Interviewer: The binder, an antibody Fv, covers a patch of helices and loops on the tRNA(fMet)-specific endonuclease VapC, where hydrophobic side chains lie among glutamates and lysines.

The target sequence is: MKTSGDAAFLIDTYAWVEYFIGSKRGEKVKKIIEDENNTILTPECCLAEIKGWAIRENVDFEELYSITRKVSDIRCILTRDWLDAATIRSELRKTKKGFGMMDALIIAQQKRTACKVVSGDPHFEHLKDVIFI

The starting design is: VH: EVQLVQSGAEVKKPGESLKISCKGSGYSFKIDSIAWVRQMPGKGLEWMGMINILLDTTRYSPSFQGQVTISADKSITTAYLQWSSLKASDTAMYYCARPGYSIFGPLEYWGQGTLVTVSS VL: DIVMTQTPLSSPVTLGQPASISCRSSQSLRLMGGINFLSWLQQRPGQPPRLLIYKASNRFSGVPDRFSGSGAGTDFTLKISRVEAEDVGVYYCMQTLRKPHTFGGGTKVEIK

Predicted complex (target, then binder):
């Protein structure tokens, strides 16, 4: 539940890529970013995944990185986040086969910062405080 | 509604400077880009370059690198195309165009064009 | 730079008959996930260009359904099912996957 008085959104790799390619799902991300009242956060671990995508697709990562830094606050991963992610991953794997550590880190960061995750990854569908695109 | 309104036609002599404008309205400038496209008389379209207004960065086609300057003024929602010294071969129609919301976006909206005539 | 090659250069067509325009790129325009960043533009005489088709096959808002796009990778086609008088003009393909963005050379459609 968001109780900070700010609308805060943690944009994951899936959502960033949809935004960059201009998909229908990316339009939902665009609307969130365009609202000046929203606080936009990017998990630090997602930068590595965005760069991986850019390398595979032969796309200019520097432009993507510059956009991400300009419109969002990039959030560091704390030791606490790793430890919480291990617990989260273990629990979610009971019903979500293949739930990865990176996704669990995103949830750990979301819970610590009391924001909503923006993602279209099926692993996040039906989770609390997720804007599923 | 999205509109791009360009400055009026120009008649110039070789060696003169020129700055033409493209004023946008009806959309967010926070995450916006403007491209410039040249069309020489009777010829096709040529992508000259683009300014990412959010980043205040420009990319030029190699053919236009060093030949023109693309800039923007966010406070008045206006992009510019500028020559320091015009040549007769710069005689052309110049369009500004706005891509969609992505960095790979098509040119969704176009200005009406600015005819530049350079003759002695 | 990605080179875009259009054929034919000129397409005179009888009113009400179909027209077909081909565009070939020197490199694939497809990203992983199957999206092709190829657009089709129409320029009527004396007018600025306007967007018809984006991502190879999606009609832009307000574009009649007689216009359709197809293709993937390096080979793309624009079809007009029944050419009308207002369809006279020059048609361009454009790629927006890699900078510099590049246009095809254009195809003139006219009524014969």
């Amino acid at each position: 539940m968001k109780t900070s008085g700010d609308a805060a959104f943690l944009i994951d790799t899936y959502a960033w890529v949809e935004y960059f390619i201009g998909s229908k799902r990316g339009e939902k991300v665009k609307k969130i970013i365009e609202d000046e009242n929203n606080t936009i956060l990017t998990p630090e671990c997602c930068l590595a995944e965005i760069k991986g995508w850019a390398i595979r697709e032969n796309v200019d990562f520097e432009e993507l990185y510059s956009i991400t830094r300009k419109v969002s606050d990039i959030r560091c991963i704390l030791t606490r986040d790793w430890l919480d992610a291990a617990t989260i991953r273990s629990e979610l794997r009971k019903t979500k086969k293949g739930f990865g550590m990176m996704d669990a880190l995103i949830i750990a960061q979301q819970k610590r910062t009391a924001c909503k995750v923006v993602s279209g990854d099926p692993h996040f569908e039906h989770l609390k405080d997720v804007i599923f695109i | 509604e999205v509109q791009l309104v360009q400055s009026g036609a120009e008649v110039k002599k070789p060696g003169e400077s020129l700055k033409i404008s493209c004023k946008g309205s009806g959309y967010s400038f926070k995450i916006d880009s403007i491209a410039w496209v040249r069309q020489m008389p009777g010829k096709g379209l040529e992508w000259m370059g683009m300014i990412n207004i959010l980043l205040d960065t420009t990319r030029y086609s190699p053919s236009f690198q060093g030949q023109v300057t693309i800039s923007a003024d966010k406070s008045i929602t206006t992009a510019y195309l500028q020559w320091s010294s015009l040549k007769a071969s710069d005689t052309a129609m110049y369009y500004c165009a706005r891509p969609g919301y992505s960095i790979f976006g098509p040119l969704e909206y176009w200005g009406q064009g600015t005819l530049v005539t350079v003759s002695s | 730079d990605i080179v875009m090659t259009q054929t034919p250069l000129s397409s005179p067509v009888t009113l009400g008959q179909p027209a077909s325009i081909s565009c070939r790129s020197s490199q694939s325009l497809r990203l992983m996930g199957g999206i092709n960043f190829l657009s089709w533009l129409q320029q009527r005489p004396g007018q600025p260009p306007r967007l018809l088709i984006y991502k190879a096959s999606n009609r832009f808002s307000g574009v009649p359904d007689r216009f359709s796009g197809s293709g993937a990778g390096t080979d793309f086609t624009l079809k007009i099912s029944r050419v009308e008088a207002e369809d006279v003009g020059v048609y361009y393909c454009m790629q927006t996957l890699r900078k510099p963005h590049t246009f095809g050379g254009g195809t003139k459609v006219e009524i014969k």

How should we read the comparisons?

Designer: Every structure and binding outcome here comes from a model's prediction, and none from an assay. Numbering is sequential along each chain. Binder residues carry VH or VL, and all others are the target's.

Interviewer: What does VL K55W do? In CDR-L2, that lysine hydrogen-bonds to the Gly22 backbone.

Designer: Computed binding holds level, so the start remains the working design. Tryptophan rests against Gly22 and Ser23, perhaps making up for the lost bond.

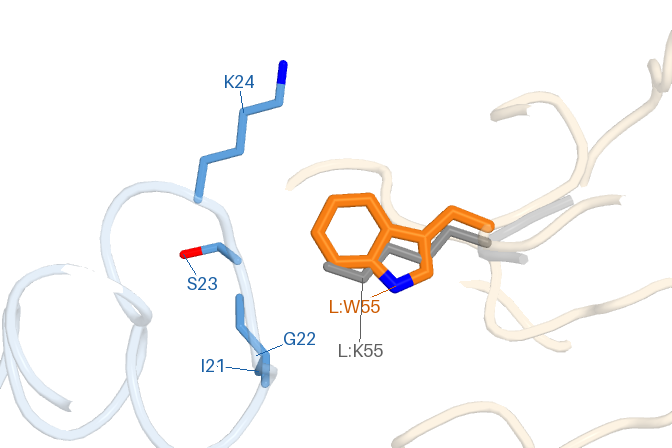
VL K55W near Gly22 and Ser23, with the old side chain gray, the new one orange and target residues blue. The close-ups each come from a single predicted structure, whose polar contacts are dashed; the description keeps to bonds found in a majority of the models.

Interviewer: And VL M32Y, in CDR-L1, where methionine's backbone bonds to Glu57?

Designer: Predicted binding hardly moves. Tyrosine leans on Trp53 and Glu57 instead, apparently an even trade.

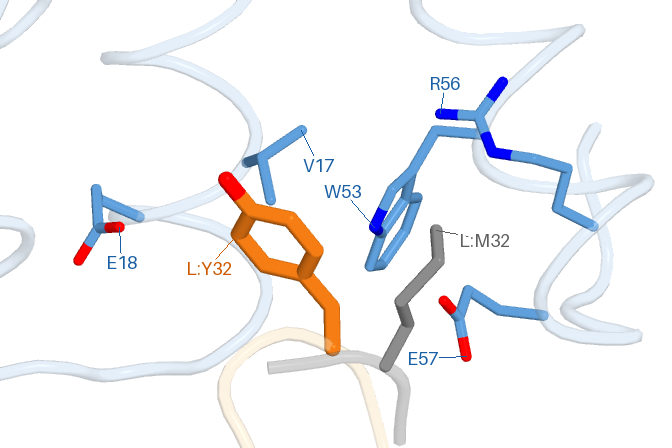
VL M32Y with target Trp53 and Glu57.

Interviewer: VL K99N replaces a CDR-L3 lysine that forms a salt bridge with Glu63. What follows?

Designer: No real change in computed binding. Asparagine finds no lasting partner, so the bridge seems dispensable, though shifted CDR-H1 contacts may compensate.

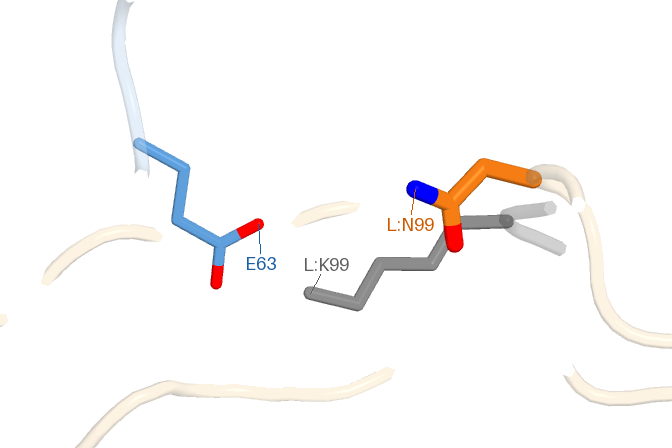
VL K99N with target Glu63.

Interviewer: What about VH S28R, at a CDR-H1 serine that grazes Glu34?

Designer: This candidate is predicted to bind about as well. Arginine also just brushes Glu34, forming no salt bridge despite the opposite charge.

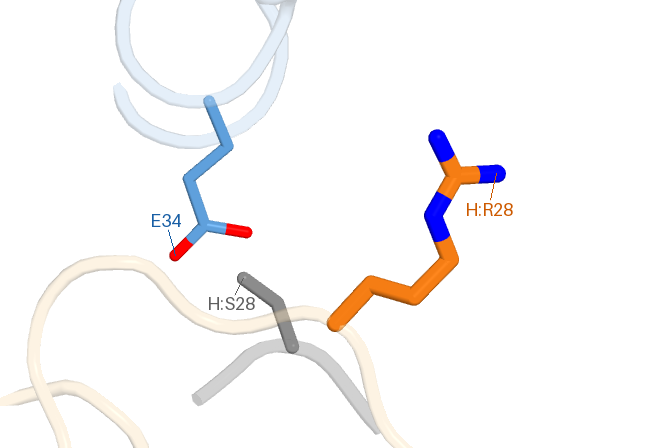
VH S28R with target Glu34.

Interviewer: VH L54P changes a CDR-H2 leucine lying against Lys70 and Val71. How does it fare?

Designer: Computed binding stays put. The packing gives way to a backbone hydrogen bond to Lys70, which may offset the loss.

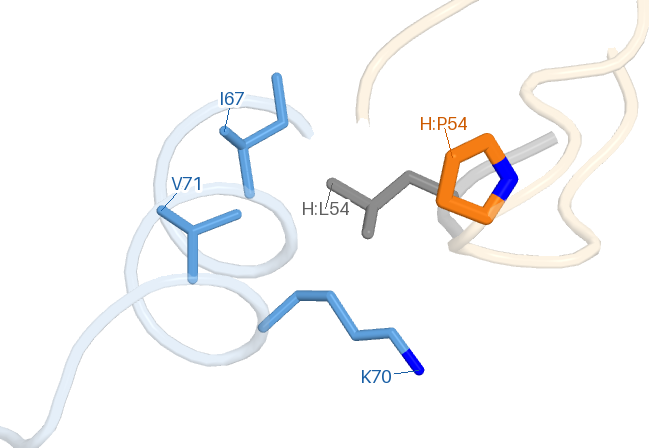
VH L54P with target Lys70 and Val71.

Interviewer: And VL I35F, where a CDR-L1 isoleucine touches Ile21?

Designer: The prediction is much the same. Phenylalanine covers Ile21 too, so the larger hydrophobe seems to add little.

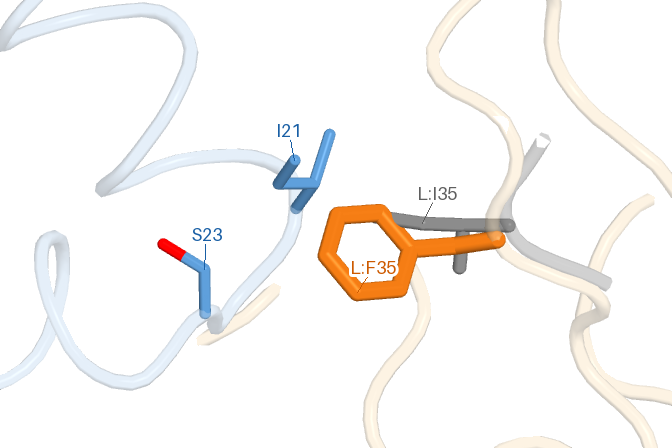
VL I35F with target Ile21 and Ser23.

Interviewer: In the same loop, VL L31H replaces a leucine resting on Trp53 and Glu57. What happens?

Designer: That is predicted to diminish binding. Histidine keeps both neighbours, but its polar ring probably suits Trp53 less well. CDR-H3 also shifts: VH Phe104 loses its packing with Phe20, while VH Ile103 gains a backbone bond to it. The start is still the working design.

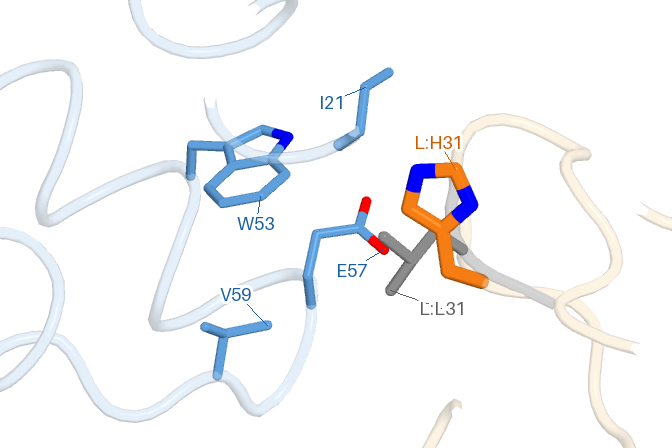
VL L31H with target Trp53 and Glu57.

Interviewer: What of VH I31W, at a CDR-H1 isoleucine that contacts Glu34?

Designer: Computed binding goes up, and this becomes the working design. Tryptophan keeps Glu34 and also reaches Ile33 and Val71. Its broad ring likely helps by spanning hydrophobic side chains from separate helices.

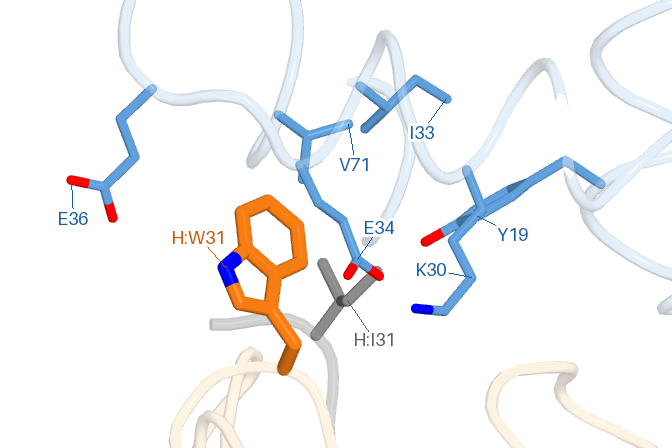
VH I31W with target Ile33, Glu34 and Val71.

Interviewer: VH F104L alters a CDR-H3 phenylalanine set against Phe20, Ile21 and Val59. What is the result?

Designer: Computed binding goes down, so phenylalanine stays. Leucine only skims Phe20, and VH Ser102 loses its packing against Ile21. The smaller side chain probably cannot fill this hydrophobic patch.

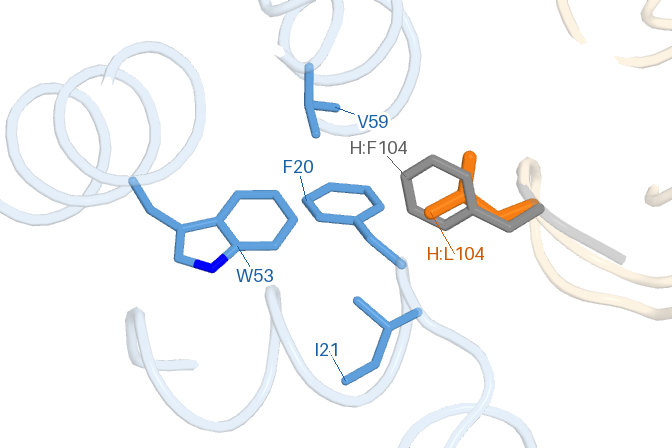
VH F104L with target Phe20, Ile21 and Val59.

Interviewer: Next door is VH I103V. The isoleucine touches Glu63 and Leu64, and bonds backbone to backbone with Phe20.

Designer: Predicted binding is essentially unchanged, and isoleucine is retained. Valine preserves the backbone bond and sits against Phe20 and Leu64, so a smaller branched hydrophobe seems sufficient.

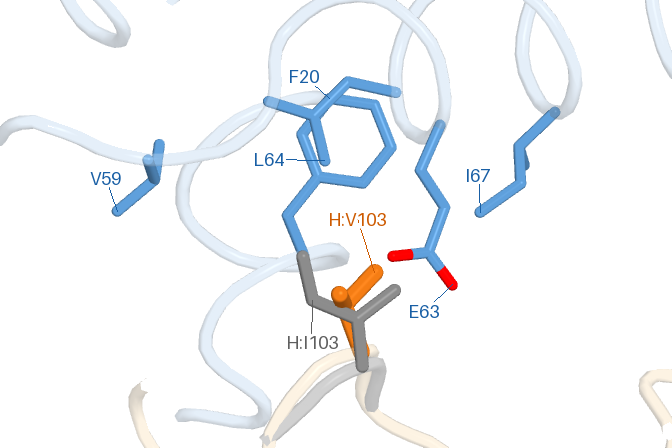
VH I103V with target Phe20, Glu63 and Leu64.

Interviewer: And VH I103K, replacing that same isoleucine?

Designer: Lysine is predicted to diminish binding and is dropped. It keeps the backbone bond and lies along Phe20, Leu64 and Ile67. Hydrogen bonds appear elsewhere, while VL loses contacts with Trp53 and Ile21. Since valine is tolerated, the likely cost is placing a charge among hydrophobic residues.

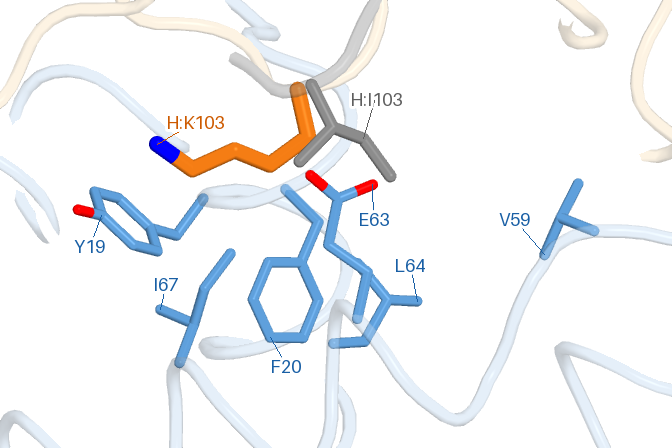
VH I103K with target Phe20, Leu64 and Ile67.

Interviewer: VL K99Y returns to the lysine paired with Glu63. How does it compare?

Designer: It ties with the working design in computed binding, and lysine stays. Tyrosine hydrogen-bonds to Glu63, while VH Arg59 takes up a salt bridge there. As with asparagine, the position appears not to need a charge.

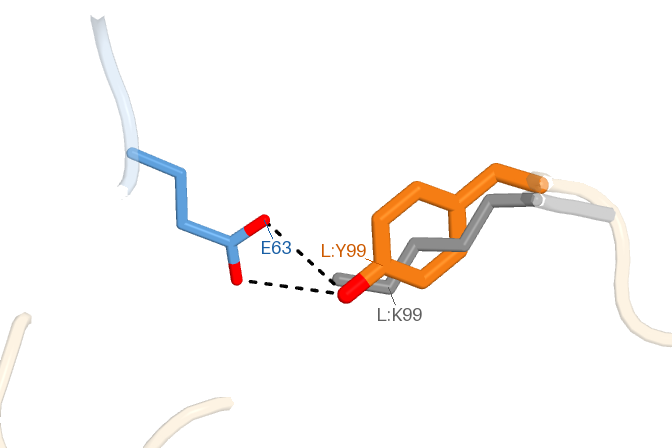
VL K99Y with target Glu63.

Interviewer: What about VH D32Y, at a CDR-H1 aspartate with no consistent target contact?

Designer: The edit is predicted to boost binding and joins VH I31W in the working design. Tyrosine hydrogen-bonds to the target's Lys30, and VH Tyr101 gains a bond to the Gly26 backbone. Longer reach plausibly lets tyrosine engage a lysine that aspartate misses.

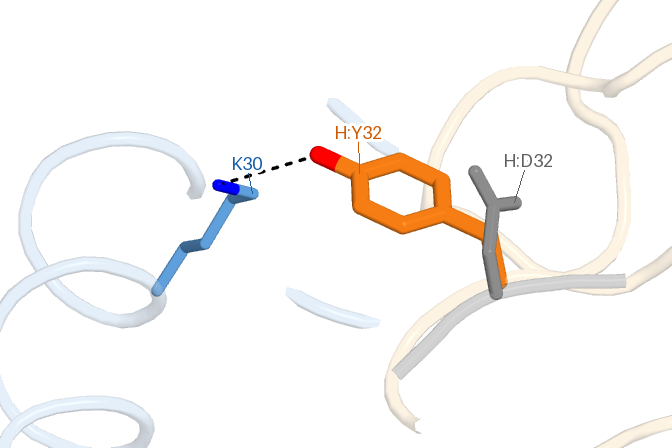
VH D32Y with target Lys30.

Interviewer: VL I35Y revisits the isoleucine on Ile21. What comes of it?

Designer: Computed binding is steady, so it isn't kept. Like phenylalanine, tyrosine simply maintains the Ile21 contact, with no evident target partner for its hydroxyl.

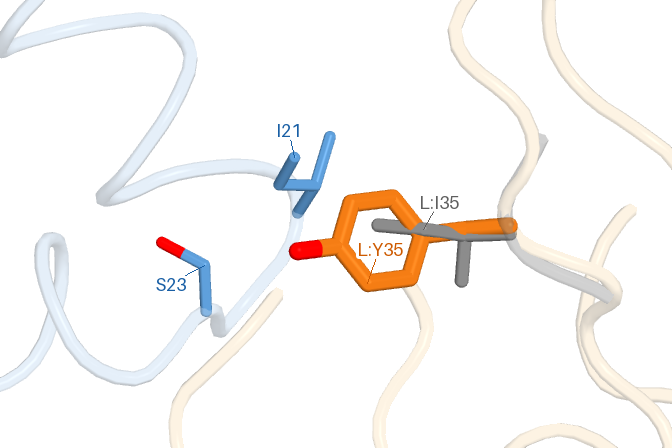
VL I35Y with target Ile21 and Ser23.

Interviewer: And VH Y101H? This CDR-H3 tyrosine lies against Tyr19, Gly22, Glu27 and Lys30, and bonds to the backbones of Gly26 and Glu27.

Designer: The two are predicted to bind similarly, and tyrosine remains. Histidine holds only Tyr19 and Lys30. New bonds from VH Ser102 to the Phe20 and Ile21 backbones may compensate, but the contacts don't fully explain the tie.

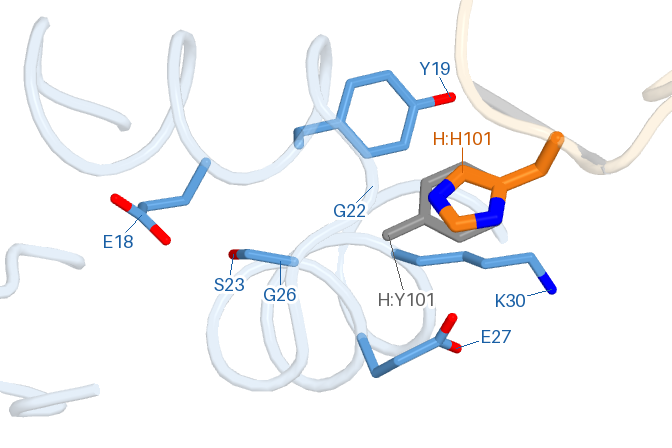
VH Y101H with target Tyr19, Gly26, Glu27 and Lys30.

Interviewer: VH S102G changes the neighbouring serine, which rests on Ile21. What does that do?

Designer: Computed binding rises, making this the working design. Glycine only brushes Tyr19, Phe20 and Gly22, but VH Tyr101 now also presses against Gly26. Removing the side chain may let the loop settle more snugly.

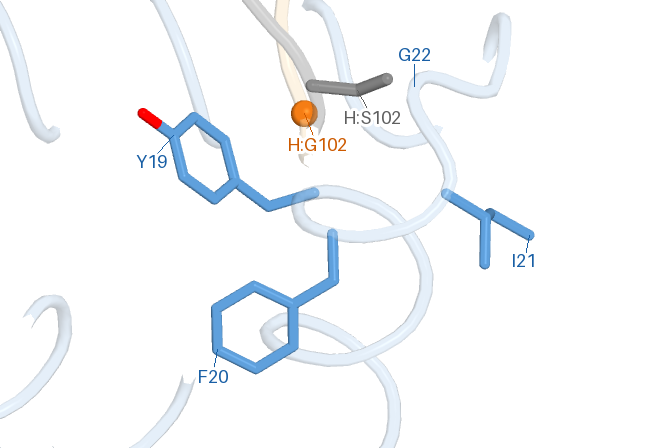
VH S102G with target Tyr19, Phe20, Ile21 and Gly22.

Interviewer: Which candidate ranks highest overall?

Designer: The one carrying VH I31W/D32Y/S102G, with VL unchanged. Its predicted binding is far better than the start's, and its interface is modelled with confidence.

Its sequence is: VH: EVQLVQSGAEVKKPGESLKISCKGSGYSFKWYSIAWVRQMPGKGLEWMGMINILLDTTRYSPSFQGQVTISADKSITTAYLQWSSLKASDTAMYYCARPGYGIFGPLEYWGQGTLVTVSS VL: DIVMTQTPLSSPVTLGQPASISCRSSQSLRLMGGINFLSWLQQRPGQPPRLLIYKASNRFSGVPDRFSGSGAGTDFTLKISRVEAEDVGVYYCMQTLRKPHTFGGGTKVEIK

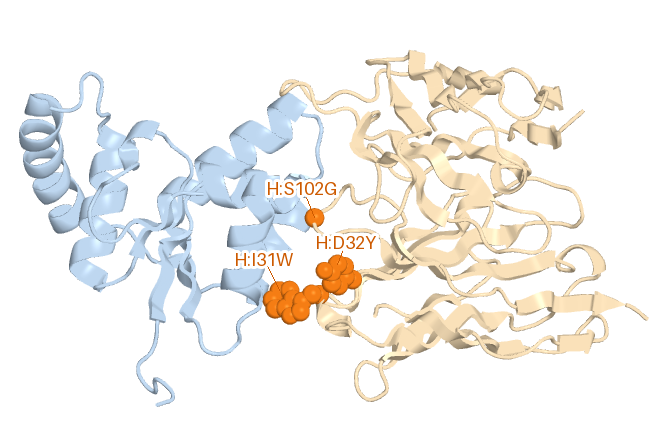
The final complex, with the target pale blue, the binder pale orange and VH I31W/D32Y/S102G as orange spheres.

Interviewer: So what does this target want from a binder?

Designer: The predictions favor hydrophobic cover for Phe20, Ile21, Trp53, Val59 and Leu64: phenylalanine at VH 104, isoleucine or valine at VH 103 with its backbone bonded to Phe20, and leucine at VL 31. They also favor large aromatics in CDR-H1, with VH Trp31 spanning Ile33 and Val71 and VH Tyr32 reaching the target's Lys30, and glycine at VH 102.

VH Leu55, VL Phe37 and VL Arg98 also line the interface, though no candidate varies them. VH 28, 54 and 101 and VL 32, 35, 55 and 99 accept the replacements discussed without predicted gain. What the predictions discourage is disturbing the hydrophobic centre, whether with the smaller leucine at VH 104, a charged lysine at VH 103 or a polar histidine at VL 31.